The nanobody in this study covers a largely hydrophobic surface on an InlB B-repeat-containing protein from Bifidobacterium panos. The patch takes in a proline-rich loop, a short helix and neighbouring strands bearing tryptophans.

Target sequence: DGKLPLPYKPGYKFDGWYDEQGNLITSVEDAIGKKLHAKWTSMNDAFDPNGGTLPSDWTGEDGKLPVPTRDGYTFDGWYDDEGNLITSVEDAIGKKLHARWSKVNALASTGATGLAAALTALALAATGFAASALRRRRSH

Starting nanobody: EVQLVESGGGLVQAGGSLRLSCVASGITISSHFMAWYRQPPGNERDWVATIFLDITMYADSVKGRFTVSRDNAKNTLYLQMNSLEPEDTATYYCWDQNRKIWGQGTLVTVSS

The predicted pose of the binder on its target:
């Protein structure tokens, strides 16, 4: 299908395939006849959690970006320096990403252990993110 | 039935060599992106090497020591591992990127 593979490595963001001259190579067609090497960027350098905490077990498997957490906030997504929402490792190649957050009203979030309003988890599933566990809505 | 079956793992002294094999059945791998990954005990899988046609790609940690190759007539992927170190201890998995299937894994233990 013309796409190069997205390998993964624990704690590192895959930052693309490069030829011996330092050019980013993005397709099988452009890769033929070339010797390629992978570039990796530490997740601590690639992802600015902007007050949040990065997950310790992220690998980038399946092209998924890490899902950070920040007490009292809902994660709104990863954004590049130009303000674009970035939703996959493939789209993040060569970019530093910045978390954006929405503050949760303390009264609204106190349904902690059983809140029915888990809106963010559903929205982020479509983008490849998983929201941190809301305080479950388990009937007591 | 489509499957990948790894073999050739075992116990080896540091500085030694092993050759891993991955035999594919039910599919032809000659035009696929085929890869080796490894999973050290208690850790996540980590990419080792990829081969596509005559293009080979290696993780920095194994470059110069490991060689990935393929025998299309035998529908088999190989990983030649030389100059093994204890840090190479892991279960090694064959991965067909095109079909998104894993082999069962073969354990390599490198003793000091």
């Amino acid at each position: 299908d013309g796409k190069l593979p997205l390998p993964y490595k624990p704690g590192y963001k895959f930052d693309g395939w490069y030829d011996e001259q330092g050019n980013l190579i993005t397709s099988v067609e452009d890769a033929i006849g070339k010797k390629l090497h992978a570039k990796w960027t530490s997740m601590n350098d690639a992802f600015d959690p902007n007050g949040g905490t990065l997950p310790s077990d992220w690998t980038g498997e399946d092209g998924k970006l890490p899902v950070p957490t920040r007490d009292g906030y809902t994660f709104d997504g990863w954004y590049d320096d130009e303000g674009n929402l970035i939703t996959s490792v493939e789209d993040a190649i060569g970019k530093k990403l910045h978390a954006r957050w929405s503050k949760v009203n303390a009264l609204a979030s106190t349904g902690a252990t059983g809140l029915a309003a888990a809106l963010t988890a559903l929205a982020l599933a479509a983008t490849g993110f998983a929201a941190s566990a809301l305080r479950r809505r388990r009937s007591h | 039935e489509v499957q990948l079956v790894e073999s050739g793992g075992g116990l080896v002294q540091a500085g030694g060599s092993l050759r891993l094999s991955c035999v594919a059945s039910g599919i032809t791998i000659s035009s696929h992106f085929m890869a080796w990954y490894r999973q050290p005990p208690g850790n996540e899988r980590d990419w080792v090497a990829t081969i596509f046609l005559d293009i080979t790609m290696y993780a920095d940690s194994v470059k110069g020591r490991f060689t990935v190759s393929r025998d299309n007539a035998k529908n088999t992927l190989y990983l030649q591992m030389n100059s093994l170190e204890p840090e190479d201890t892991a279960t090694y998995y064959c991965w067909d990127q095109n079909r998104k299937i894993w082999g069962q894994g073969t354990l390599v233990t490198v003793s000091s």

Numbering runs sequentially along each chain, with no antibody scheme applied. At the start, the nanobody's framework lies against the target from Pro7 to Pro10 and at Trp17 and Trp40, while its CDR loops reach target residues including Pro5, Val28, Ala31 and Leu36.

Every structure and binding effect here is a computational prediction, not a measurement. Each design is made from, and compared with, the best so far, called the reference.

## Design 1: positions 33 and 55

Problem: Is complex formation favoured or disfavoured by p.Phe33Asp with p.Ile55Ala?

Solution: Disfavoured, by prediction. In the reference, CDR1's Phe33 rests on target Leu4, Pro5 and Val28, and CDR2's Ile55 on target Ala31 and Ile32. The variant cannot be placed reliably. Both substitutions remove hydrophobic surface, so either could be responsible.

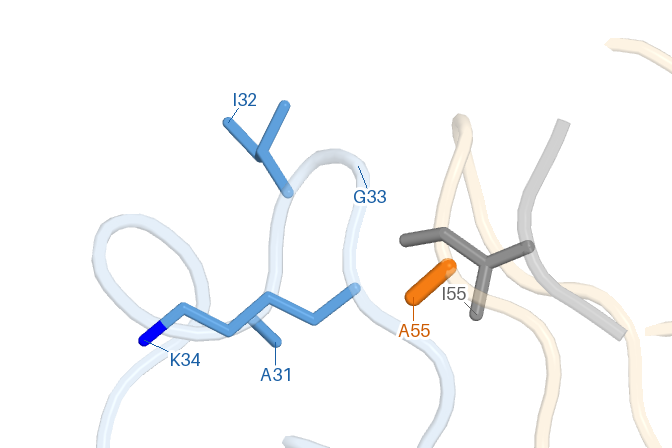
The p.Ile55Ala substitution beside target Ala31 to Lys34, with the old side chain gray, the new one orange and target residues blue. Each close-up shows one of several predicted models, with close polar atoms joined by dashes; the text counts only contacts that most of the models share.

## Design 2: position 50

Problem: How should p.Thr50Pro rank against the reference in binding?

Solution: Far below it, as computed. Thr50, in CDR2, only grazes target Pro5, and no dependable complex emerges with proline. Proline restricts the backbone and lacks an amide hydrogen, so it may disturb the nanobody's local structure.

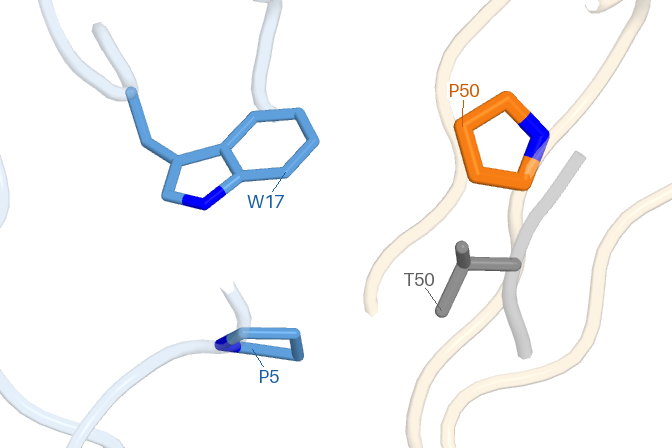
The p.Thr50Pro substitution with target Pro5 and Trp17.

## Design 3: positions 33 and 55

Problem: Should I expect p.Phe33Tyr with p.Ile55Val to boost binding?

Solution: No, expect a steep decline. Tyrosine adds a hydroxyl to a ring facing nonpolar target residues, and valine shortens the side chain meeting target Ala31 and Ile32. Either might hurt, but the new contacts are uncertain.

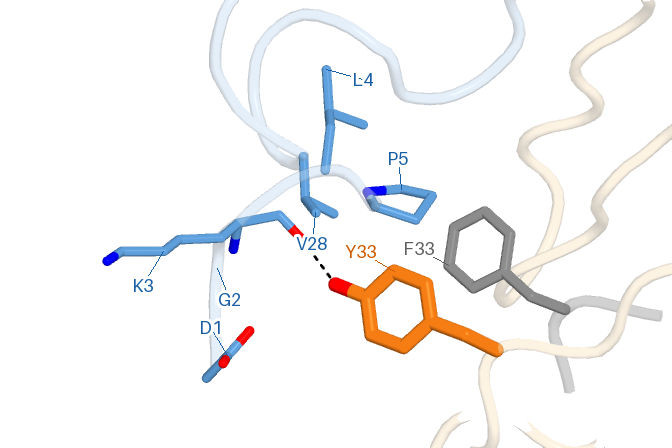
The p.Phe33Tyr substitution near target Leu4, Pro5 and Val28.

## Design 4: position 50

Problem: Is binding lost with p.Thr50Met?

Solution: Yes, predicted binding declines. A long, flexible side chain replaces the threonine beside target Pro5. Its shape may suit the space poorly, though there is no trustworthy geometry to confirm this.

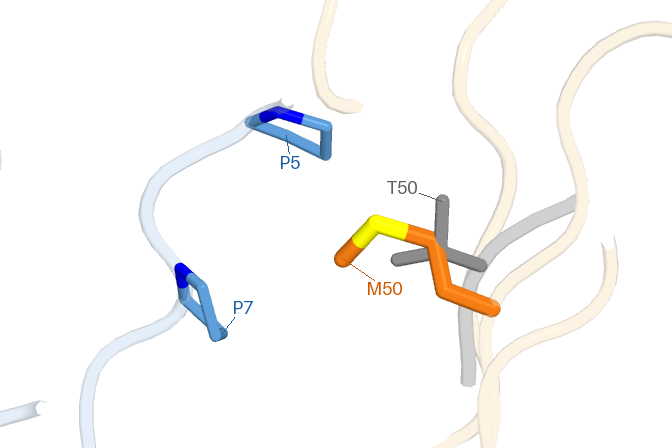
The p.Thr50Met substitution with target Pro5 and Pro7.

## Design 5: positions 33 and 52

Problem: Do p.Phe33Leu and p.Phe52Val together favour or disfavour complex formation?

Solution: They strongly disfavour it in the prediction. Both nanobody rings, Phe33 and CDR2's Phe52, lie against target Val28. Smaller side chains probably cover it less well, but the variant's placement is unresolved and the two effects cannot be separated.

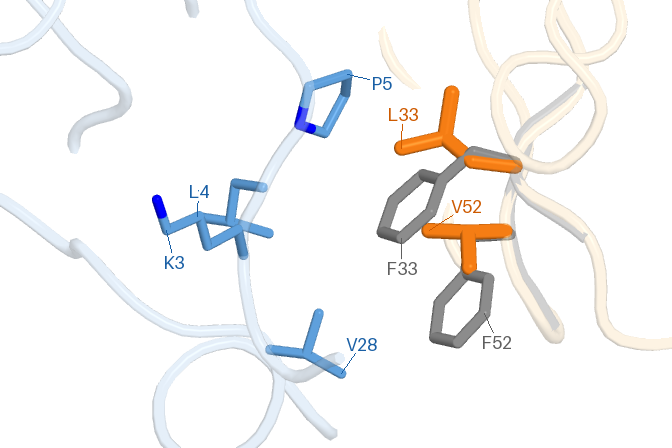
The p.Phe33Leu and p.Phe52Val variant laid onto the earlier design's pose, with target Leu4, Pro5 and Val28.

## Design 6: position 56

Problem: Where should p.Thr56Ile rank against the reference?

Solution: Above it in predicted binding. This CDR2 position only brushes target Leu36 before and after, so its own contacts do not explain the gain. Framework Trp47 picks up target Ala38, suggesting an indirect effect. Ile56 is carried forward.

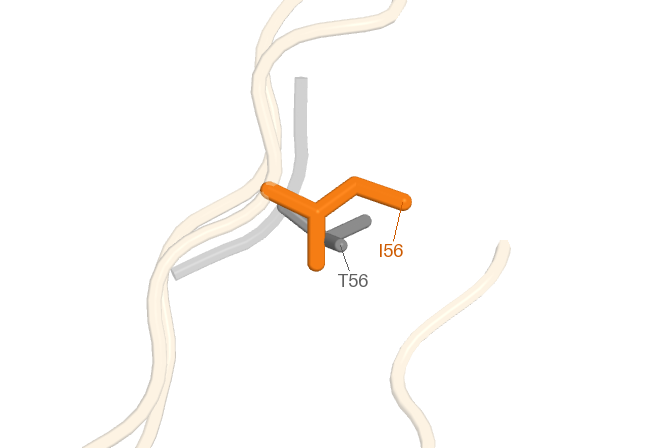
The p.Thr56Ile substitution, with no target residue close enough to draw.

## Design 7: positions 50 and 97

Problem: Is a boost likely from p.Thr50Met with p.Gln97Trp?

Solution: No, expect much weaker binding. CDR3's Gln97 sits against target Pro5, which nanobody Thr50 also skims. Two larger residues might crowd this spot, although no reliable complex shows it, and methionine was already unfavourable alone.

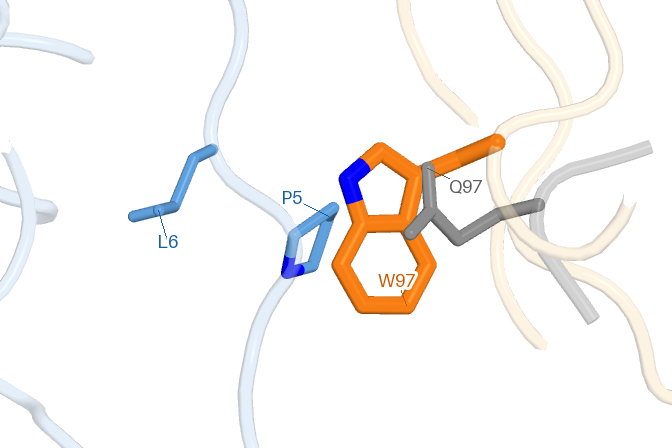
The p.Gln97Trp substitution with target Pro5 and Leu6.

## Design 8: position 57

Problem: Is binding lost with p.Met57Ala?

Solution: Yes, computed binding falls sharply. Met57, in CDR2, reaches target Trp17 and Leu36. The variant has no clear binding arrangement, but alanine's lone methyl is probably too short to fill that hydrophobic space.

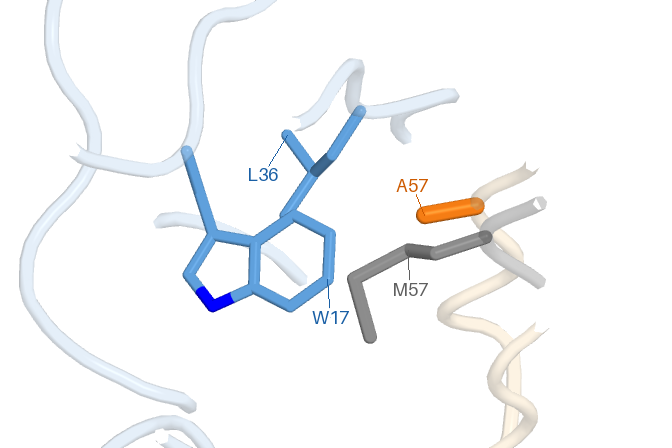
The p.Met57Ala substitution with target Trp17 and Leu36.

## Design 9: position 56

Problem: Is complex formation favoured or disfavoured by p.Ile56Glu?

Solution: Disfavoured, as modelled. Where isoleucine only brushed target Leu36, Glu56 makes backbone hydrogen bonds with target Lys34 and Leu36. Nanobody Tyr58 also bonds to the Leu36 backbone, and nanobody Ile55 packs against that leucine. These added contacts do not explain the decline; partly shielding a charge from water may outweigh them.

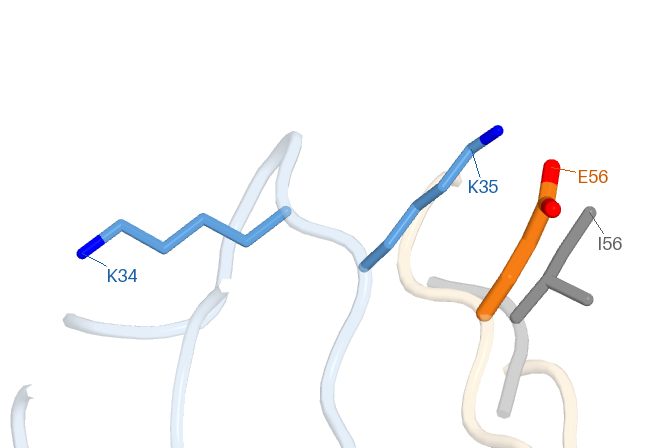
The p.Ile56Glu substitution with target Lys34 and Lys35.

## Design 10: position 54

Problem: How should p.Asp54Gln rank against the reference?

Solution: Below it in predicted binding. CDR2's Asp54 lightly touches target Ile32 and Gly33, while glutamine keeps no lasting contact. So small a loss explains little, and aspartate may instead help shape the loop.

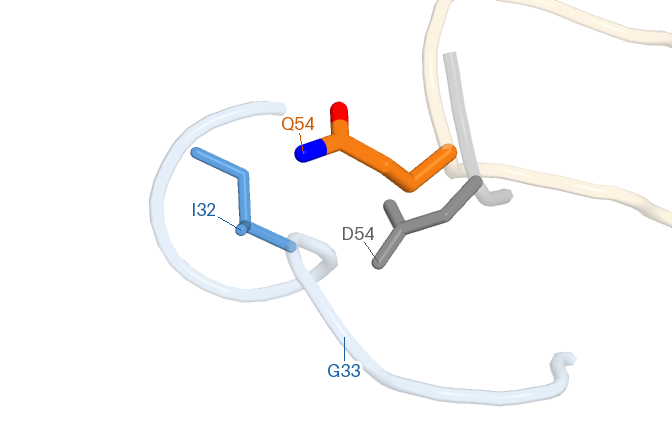
The p.Asp54Gln substitution with target Ile32 and Gly33.

## Design 11: positions 33 and 97

Problem: Should I expect p.Phe33Trp with p.Gln97Glu to boost binding?

Solution: Yes, a boost is predicted. In the current reference, Phe33 covers target Pro5 and Val28, and the broader tryptophan also reaches Leu4. Meanwhile, Glu97 gives up glutamine's steady contact with target Pro5, and nanobody Ile55 loosens from target Ala31 and Ile32. Wider aromatic coverage is plausible as a cause, but neither substitution is tested alone. Both are carried forward.

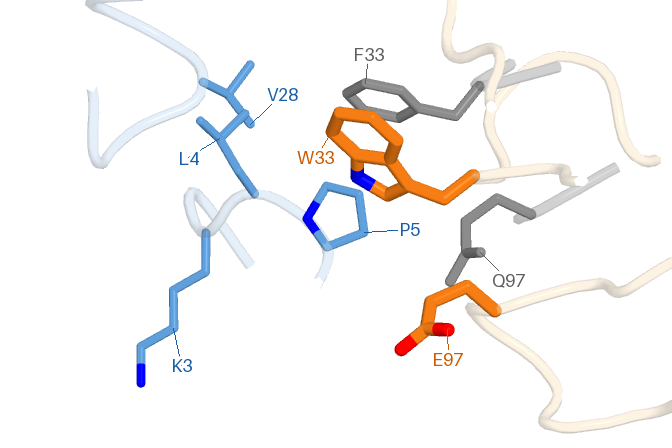
The p.Phe33Trp and p.Gln97Glu substitutions with target Leu4, Pro5 and Val28.

## Design 12: positions 55 and 57

Problem: Is binding lost with p.Ile55Phe plus p.Met57Leu?

Solution: Yes, a large loss is predicted. Nanobody Ile55 now just skims target Val28 and Ala31, while Met57 lies on target Trp17 and Leu36. A ring may crowd the helix, or branched leucine may lack methionine's reach. Without a credible pose, both remain guesses.

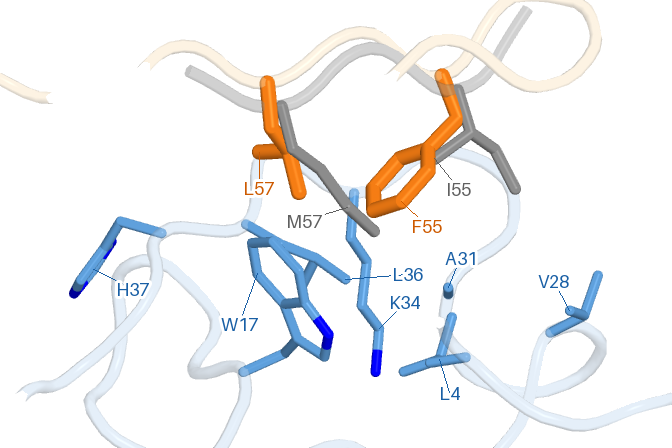
The p.Ile55Phe and p.Met57Leu substitutions near target Trp17, Val28, Ala31 and Leu36.

## Design 13: position 50

Problem: Does p.Thr50Tyr favour or disfavour complex formation?

Solution: It strongly favours it, by prediction. Threonine hardly reached target Pro5, whereas tyrosine lies against both Pro5 and Pro7. Nanobody Met57 gains contact with Pro5 too. Flat aromatic faces pair well with proline rings, which may be what proline and methionine could not offer in earlier designs. Tyr50 joins the reference.

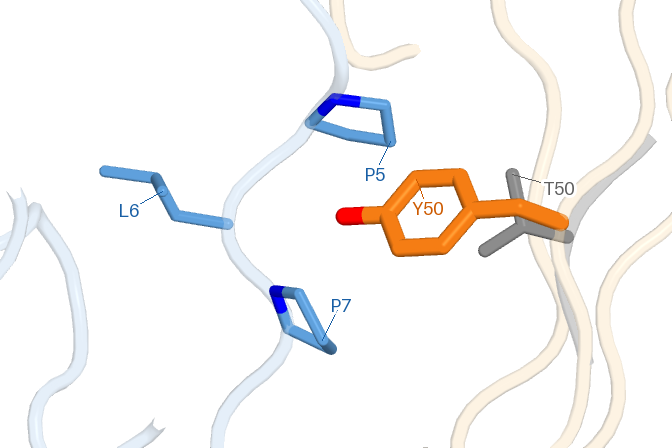
The p.Thr50Tyr substitution with target Pro5, Leu6 and Pro7.

## Design 14: position 55

Problem: Where should p.Ile55Asn rank against the reference?

Solution: Far below it in computed binding. In this reference Ile55 again rests on target Ala31, which asparagine scarcely touches. A polar amide is probably a poor partner for this nonpolar face of the helix.

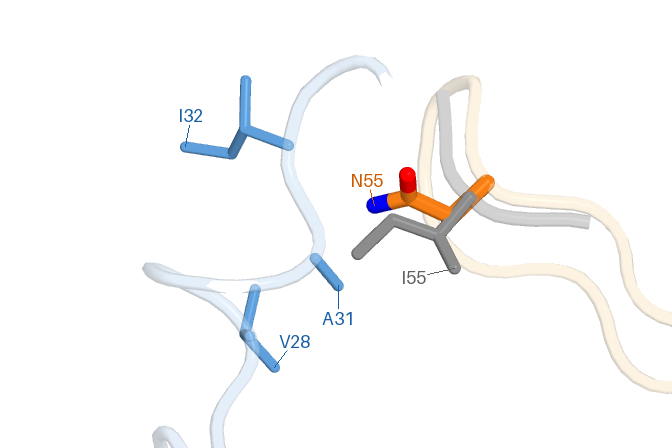
The p.Ile55Asn substitution with target Val28, Ala31 and Ile32.

## Design 15: positions 50 and 55

Problem: Should I expect a boost from p.Tyr50Trp with p.Ile55Val?

Solution: No, expect binding to drop steeply. Tryptophan may not fit tyrosine's place on target Pro5 and Pro7, and valine may fall short of target Ala31. The modelled complex is too uncertain to say, and neither substitution is isolated.

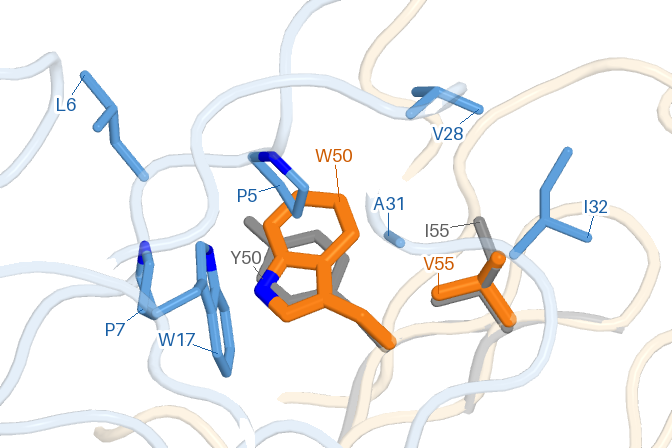
The p.Tyr50Trp and p.Ile55Val substitutions near target Pro5, Pro7, Val28 and Ala31.

## Design 16: position 53

Problem: Is binding lost with p.Leu53Lys?

Solution: No, predicted binding is roughly preserved. CDR2's Leu53 only grazes target Val28, and lysine makes no steady contact, suggesting a peripheral position. Nanobody Trp102 gains contact with target Tyr8 without clear benefit, so the reference keeps leucine.

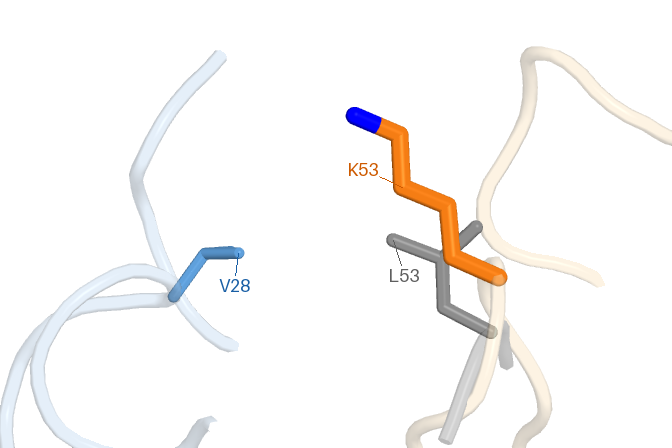
The p.Leu53Lys substitution with target Val28.

## What this target wants

The best overall is design 13, which combines p.Phe33Trp, p.Thr50Tyr, p.Thr56Ile and p.Gln97Glu. Its predicted binding is far better than the starting nanobody's, and its interface is modelled with confidence.

Final nanobody: EVQLVESGGGLVQAGGSLRLSCVASGITISSHWMAWYRQPPGNERDWVAYIFLDIIMYADSVKGRFTVSRDNAKNTLYLQMNSLEPEDTATYYCWDENRKIWGQGTLVTVSS

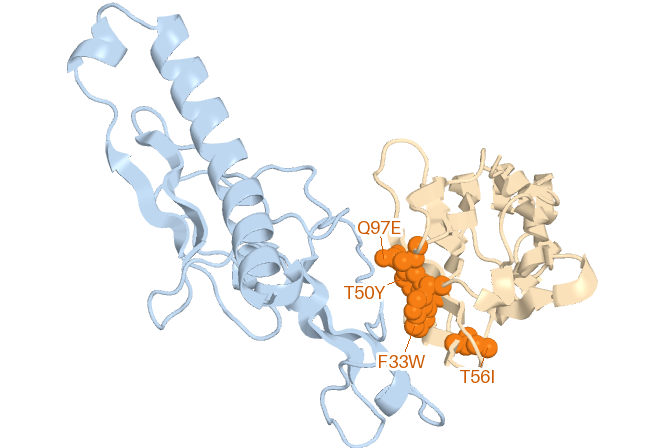
The whole final complex, with the target pale blue, the nanobody pale orange and side chains that differ from the start as orange spheres.

The predictions favour aromatic rings over the target's proline-rich loop and nearby helix. Nanobody Tyr50 on target Pro5 and Pro7 is the clearest case, joined by Trp33 on target Leu4, Pro5 and Val28, and Phe52 on Val28. Beside the rings, they favour hydrophobic side chains with enough reach: Ile55 against target Ala31, and Met57 against target Pro5 and Trp17. Nanobody Ile56 and Asp54 are also preferred, for less obvious reasons. Glu97 touches target Pro5 in the final model, but its own contribution is unknown.

The framework supplies the rest of the interface and was never varied. Its Trp47 meets target Pro7, Trp17 and Trp40 and forms a backbone hydrogen bond with target Tyr8, against which nanobody Tyr37 and Arg45 also pack.

In the nanobody, the predictions argue against proline or methionine at 50, glutamine at 54, asparagine at 55, glutamate at 56 and alanine at 57. Paired substitutions also warn against shrinking the rings at 33 and 52, and against assuming that a conservative swap is safe in this hydrophobic centre.